User: The target is a gammaproteobacterial glycine cleavage system transcriptional repressor: MKQSIVISVLGEDSPGLVESLSKLVVAHQGDWVESRMASLAGQFAGILQVDLPIDQVQPFSQALEQADFGLKVIFEAAVTDATQAPMKTYQLELVGQDRPGIIHKLSSVLAQLNVNVDELETEVVEASMSGEHLFKASIRIEVSAADGADAIADALEAIANELIVDIELAES

The starting binder is a nanobody: QVQLVESGGGLVQAGGSLRLSCAASGFTVGEKKMAWYRQAPGKEREWVAAIRKGTDYAKYADSVKGRFTISRDNAKNTVYLQMNSLKPEDTAVYYCYVIADNAYWGQGTQVTVSA

The predicted pose of the binder on its target:
Amino acid sequence: MKQSIVISVLGEDSPGLVESLSKLVVAHQGDWVESRMASLAGQFAGILQVDLPIDQVQPFSQALEQADFGLKVIFEAAVTDATQAPMKTYQLELVGQDRPGIIHKLSSVLAQLNVNVDELETEVVEASMSGEHLFKASIRIEVSAADGADAIADALEAIANELIVDIELAES
Amino acid sequence: QVQLVESGGGLVQAGGSLRLSCAASGFTVGEKKMAWYRQAPGKEREWVAAIRKGTDYAKYADSVKGRFTISRDNAKNTVYLQMNSLKPEDTAVYYCYVIADNAYWGQGTQVTVSA
Repeated sequence: MKQSIVISVLGEDSPGLVESLSKLVVAHQGDWVESRMASLAGQFAGILQVDLPIDQVQPFSQALEQADFGLKVIFEAAVTDATQAPMKTYQLELVGQDRPGIIHKLSSVLAQLNVNVDELETEVVEASMSGEHLFKASIRIEVSAADGADAIADALEAIANELIVDIELAES
Repeated sequence: QVQLVESGGGLVQAGGSLRLSCAASGFTVGEKKMAWYRQAPGKEREWVAAIRKGTDYAKYADSVKGRFTISRDNAKNTVYLQMNSLKPEDTAVYYCYVIADNAYWGQGTQVTVSA
């Protein structure tokens, strides 16, 4: 009899953290199901879904808390919503001159339209020839299949002009 | 190298018209979104108009809708801003803008509308 749990981790990045996590999962008869993990500015963080025998959940949680790889760990029971309405996934690509408030304005528009943000990656890069800084964002969003993409595209175009950025939206 | 050169600014009385030009080099204007922005003294640069890549579809700020028209001539690699029914509040330096491998602005052209 297996239970699904969700684990979040945060701590200083070092080589072998994913290997160490995976070893503990296997040692407790767990299956690594789905995860999002990243290293950023010297920190390692992520979220992981594991399915494991019910009698292994407490030993596994204790092993994670006692492990000396330096990560803070939070456990939650997995939540599954099998009744969700159909969704379409879109990829949003944004590029422009780096300036404050781009993500805030963009996320505010998406929130007003009840658009879920699945993934958000950002970076500031030096432009290849001038030394000026560009801001780039890559965003995966989910939209109800019943809602049209046109309203999202219109709202994004309006803020793109205001923020002086280029936004591309493509169904994925 | 990408360059944008604006021209056509000047002094005009309220109700008059001007046509601004943005001559581009280093890229093809039809392949990029092109835009006009303006900046009045002591204010932030604000968007005026944009034209989509690959089409003649254009969008305008509410303050200029119905009075200004953005267009392009691919043969001359030039973008235009036709400004009609000009008002004193249209007084600003007007800039052409494109993003390619970088964000590029022209030098600006002064438009002054007298009451």

Where do they meet?

Expert: Binder K33, Y37 and W47 gather around target N161, while Y37, Y97 and W105 cover target I164. In CDR2, R52 and K53 form salt bridges to target E157 and E168. In CDR3, I99 rests on target V95, G96 and D166. Numbering is sequential along each chain, without an antibody scheme. All structures and outcomes here are computed, not measured.

User: Does R52K+I99K leave binding unchanged?

Expert: No, predicted binding falls sharply. The variant has no reliable pose, so its contacts are unknown. Lysine keeps the charge that paired R52 with target E157, but at 99 it puts a charge beside nonpolar target V95, a plausible cost.

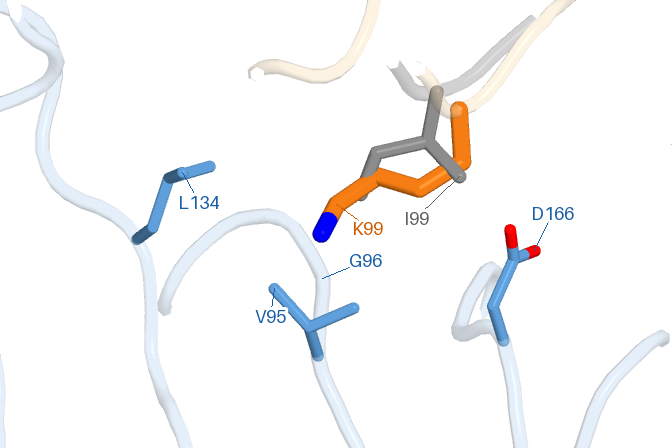
I99K overlaid on the earlier pose near target V95, G96 and D166, with the old side chain gray, the new one orange and target residues blue. Throughout, dashed lines are the polar contacts of just the one model drawn; the text goes by what most predictions agree on, which may be fewer bonds.

User: Would I99P+N102D make the complex more or less stable?

Expert: Much less stable, by prediction, with no dependable placement. Proline may distort the loop that meets target V95. Aspartate adds a charge where N102 touched target A127 and hydrogen-bonded to S130. Either could be responsible.

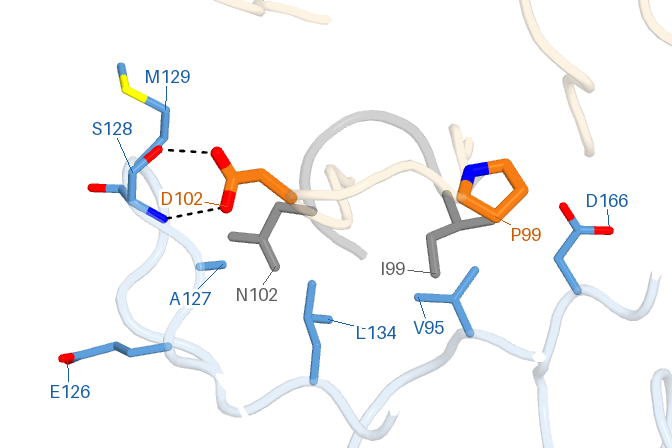
I99P+N102D with target V95, A127 and D166.

User: Quick check on K53S+Y97N: gain, loss, or wash?

Expert: A predicted loss, with an uncertain pose. Serine cannot supply K53's salt bridge to target E168, and asparagine lacks the ring that lay against target I164.

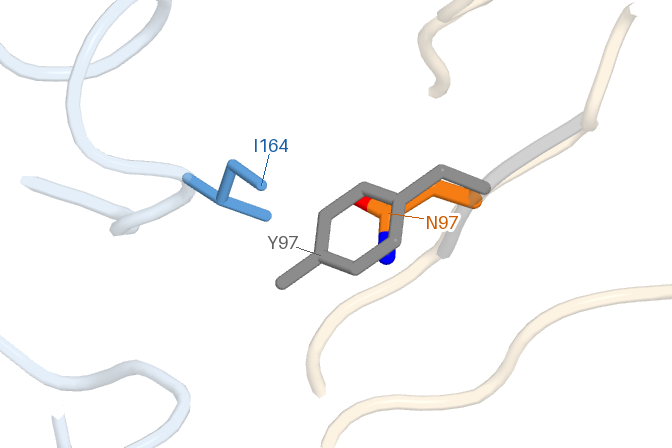
Y97N beside target I164.

User: Does K53R+Y97T leave binding as it is?

Expert: No, modelled binding drops steeply, and no clear pose emerges. Arginine keeps a positive charge for target E168, so suspicion falls on trading the ring against target I164 for a small threonine.

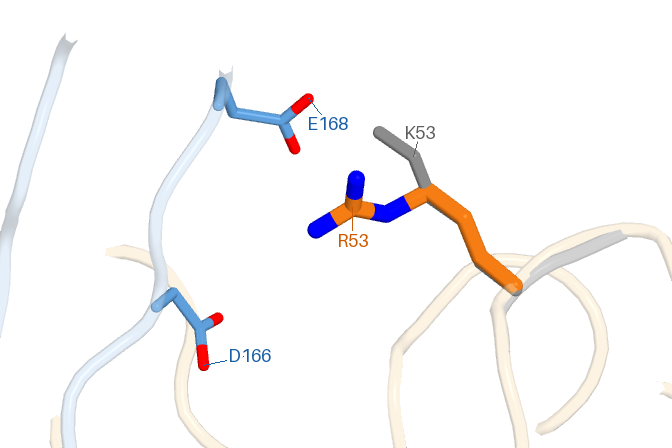
K53R overlaid on the earlier pose near target D166 and E168.

User: With K59Y+N102G, is the complex more or less stable?

Expert: More stable in the prediction, making this the current lead. Y59 lies against target E157, as lysine did. G102 gives up the hydrogen bond to target S130 and only grazes A127, E132 and L134. Binder A103 gains a backbone hydrogen bond to target E132, and K33 takes over the E157 salt bridge from R52. Glycine's flexibility may let the loop settle, though neither replacement is isolated.

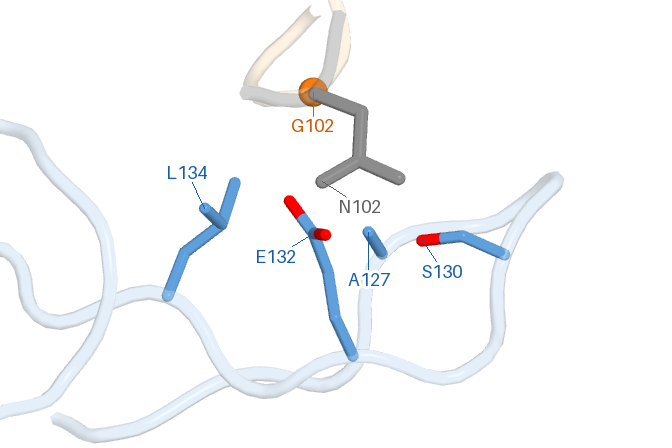
N102G with target A127, S130, E132 and L134.

User: On that lead, is A50Y+G102E a gain, loss, or wash?

Expert: A large predicted loss, without a trustworthy pose. Binder A50 brushed target E157 and N161, and G102 sat near target E132. Larger side chains may crowd both spots, and glutamate may also repel E132.

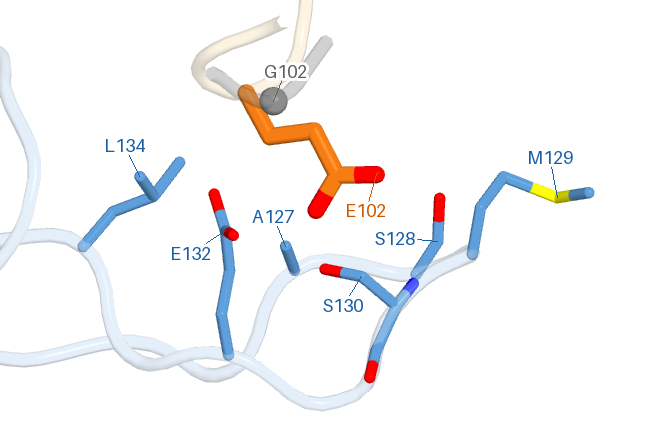
G102E overlaid on the earlier pose near target A127, E132 and L134.

User: Is binding unchanged by D101E+G102S?

Expert: No, it is predicted to go down. Both old residues touched the target only lightly. Now E101 packs against target M129, and S102 hydrogen-bonds to target S130 and E132. Binder K33 gains a hydrogen bond to target V165's backbone, while I99 loses its packing there. These contacts don't readily explain the decline.

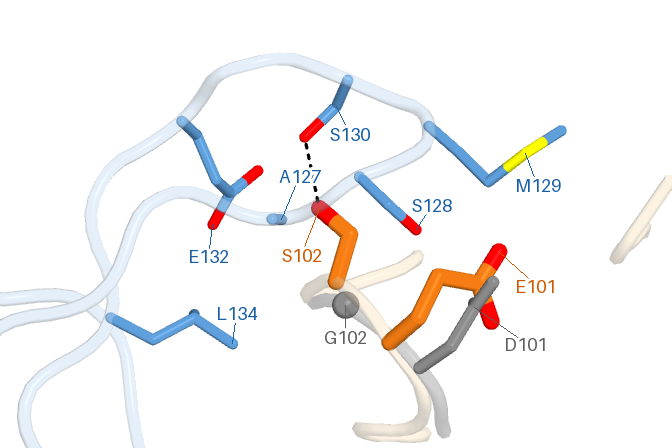
D101E+G102S with target M129, S130 and E132.

User: Would Y59K+I99P stabilize or destabilize the complex?

Expert: It is expected to destabilize it greatly, and the pose is unresolved. Position 59 loses its ring beside target E157, and proline replaces the isoleucine on target V95, V165 and D166. Both variants containing I99P fare badly, suggesting that isoleucine's shape or backbone geometry matters.

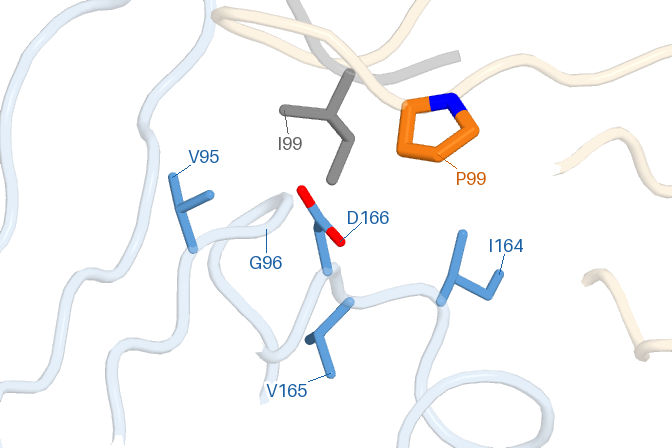
I99P with target V95, V165 and D166.

User: K53N+Y59K: gain, loss, or wash?

Expert: A computed loss. N53 drops the salt bridge to target E168 and finds no lasting contact, while K59 still lies against target E157. The missing charge pair, the missing ring, or both could account for it.

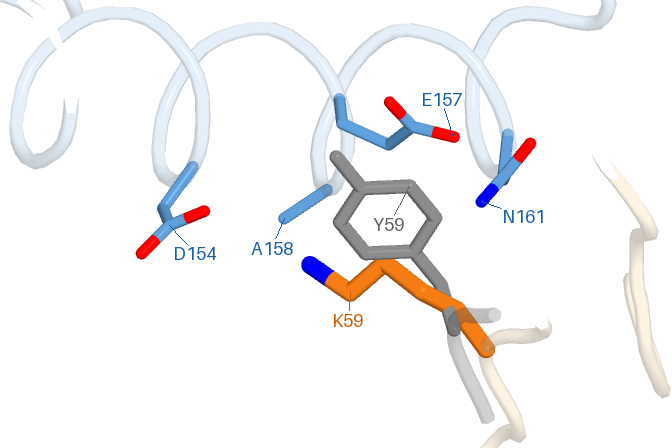
Y59K with target D154, E157 and N161.

User: Does K53R+Y97F leave binding unchanged?

Expert: Yes, predicted binding is about the same, so the current lead stays. R53 keeps the salt bridge to target E168, and F97 still covers target I164. Binder K33 also picks up contact with target D166. Tyrosine's hydroxyl seems dispensable, and the earlier K53R+Y97T loss now looks more attributable to removing the ring.

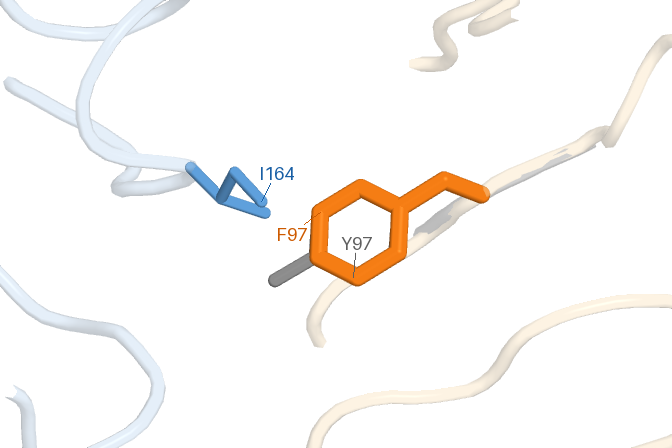
Y97F beside target I164.

User: If Y57F+G102R goes in, is the complex more or less stable?

Expert: Less stable as modelled, with no convincing pose. Binder Y57 had no persistent target contact, so the likelier cause is bulky arginine where glycine skimmed target A127, E132 and L134.

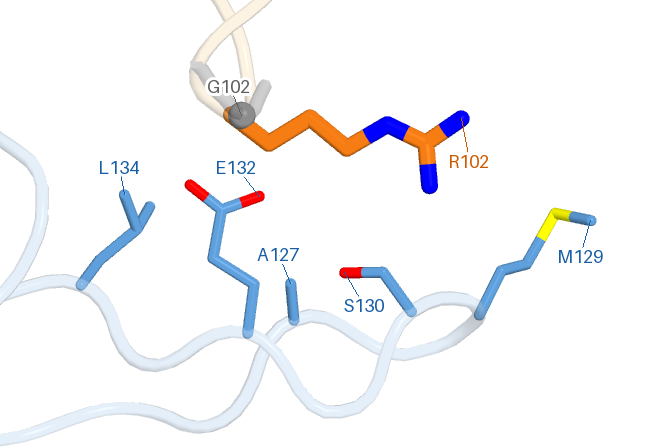
G102R with target A127, E132 and L134.

User: Quick check on Y97R+D101I: gain, loss, or wash?

Expert: A heavy predicted loss, and the binder cannot be placed reliably. Arginine brings a charge to the position facing hydrophobic target I164, probably a poor match. Isoleucine removes a charge near target M129 and may contribute too.

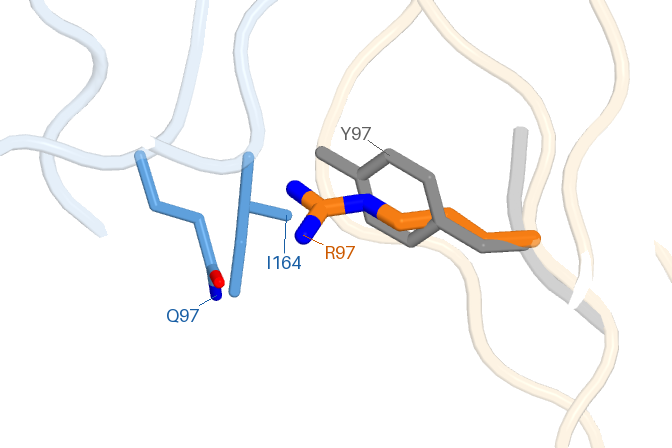
Y97R overlaid on the earlier pose near target Q97 and I164.

User: Does binding stay the same with R52K+A103T?

Expert: No, predicted binding goes up, and this becomes the current lead. T103 keeps alanine's packing on target Q97 and backbone hydrogen bond to E132, adding packing and a side-chain hydrogen bond with E132. Binder K33 and K53 gain packing on target D166 and E168, respectively. Neither residue at 52 holds a steady contact, so threonine's hydroxyl is the more visible explanation, though unproven.

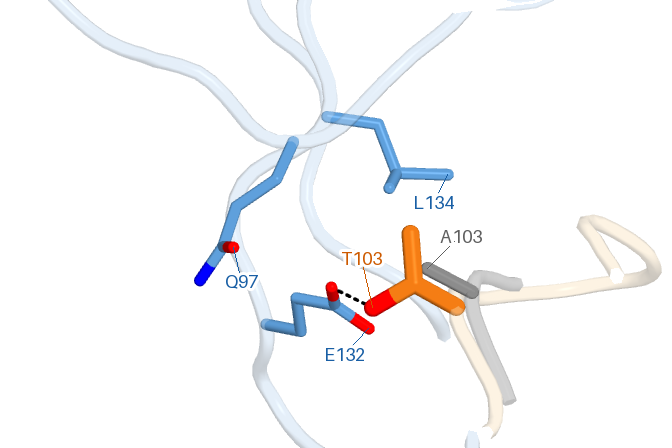
A103T with target Q97, E132 and L134.

User: Would adding Y57K+Y97W make the complex more or less stable?

Expert: More stable by prediction, so it is now the current lead. K57 forms a salt bridge to target D154, where tyrosine had no lasting partner. W97 loses tyrosine's hydrogen bond to target I164's backbone, but its larger ring spans I164 and V165. Either replacement may help.

Elsewhere, binder K52 engages target E157, and K33 hydrogen-bonds to target V165's backbone. Binder K53 loses its salt bridge to target E168, while I99 and T103 lose packing on target D166 and Q97, respectively.

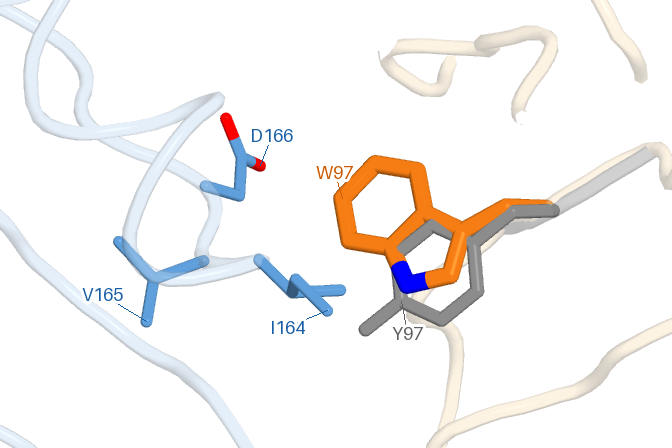
Y97W with target I164, V165 and D166.

User: And K33R+T103A: gain, loss, or wash?

Expert: A large computed loss. R33 keeps lysine's contacts with target E157, N161 and D166, but not the hydrogen bond to V165's backbone. A103 retains only the backbone bond to target E132. Binder K52 also loses its packing on target E157, its hydrogen bond to I167's backbone and its salt bridge to E168, although binder K53 regains its E168 bridge and I99 its D166 packing. Bulkier arginine may disturb this network, but the lost hydroxyl could matter as well.

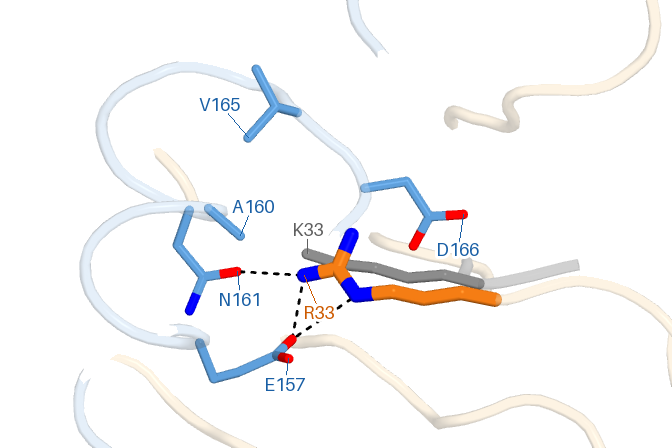
K33R with target E157, N161, V165 and D166.

User: Which design comes out best?

Expert: The one carrying R52K+Y57K+K59Y+Y97W+N102G+A103T. It is predicted to bind far better than the start, with moderate confidence in its interface.

Its sequence is: QVQLVESGGGLVQAGGSLRLSCAASGFTVGEKKMAWYRQAPGKEREWVAAIKKGTDKAYYADSVKGRFTISRDNAKNTVYLQMNSLKPEDTAVYYCWVIADGTYWGQGTQVTVSA

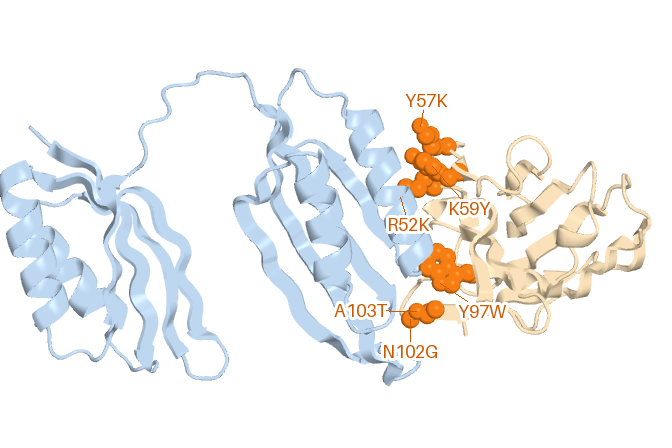
The whole final complex, with the target pale blue, the binder pale orange and side chains that differ from the start as orange spheres.

User: What does this target want from a binder?

Expert: The predictions favor positive side chains facing its acidic residues: binder K33 and K52 at target E157, K52 also at E168, and K57 at D154. They favor aromatic cover too, with binder W97, Y37 and W105 on target I164, W47 on N161, and Y59 on D154 and E157. In CDR3, they favor hydrophobic I99 against target V95 and V165, glycine at 102, and a threonine at 103 that hydrogen-bonds to target E132.

They disfavor small polar or charged residues at binder position 97, lysine or proline at 99, larger or charged residues at 102, and the pair K33R+T103A. Because every variant carries two replacements, these single-position preferences remain inferences.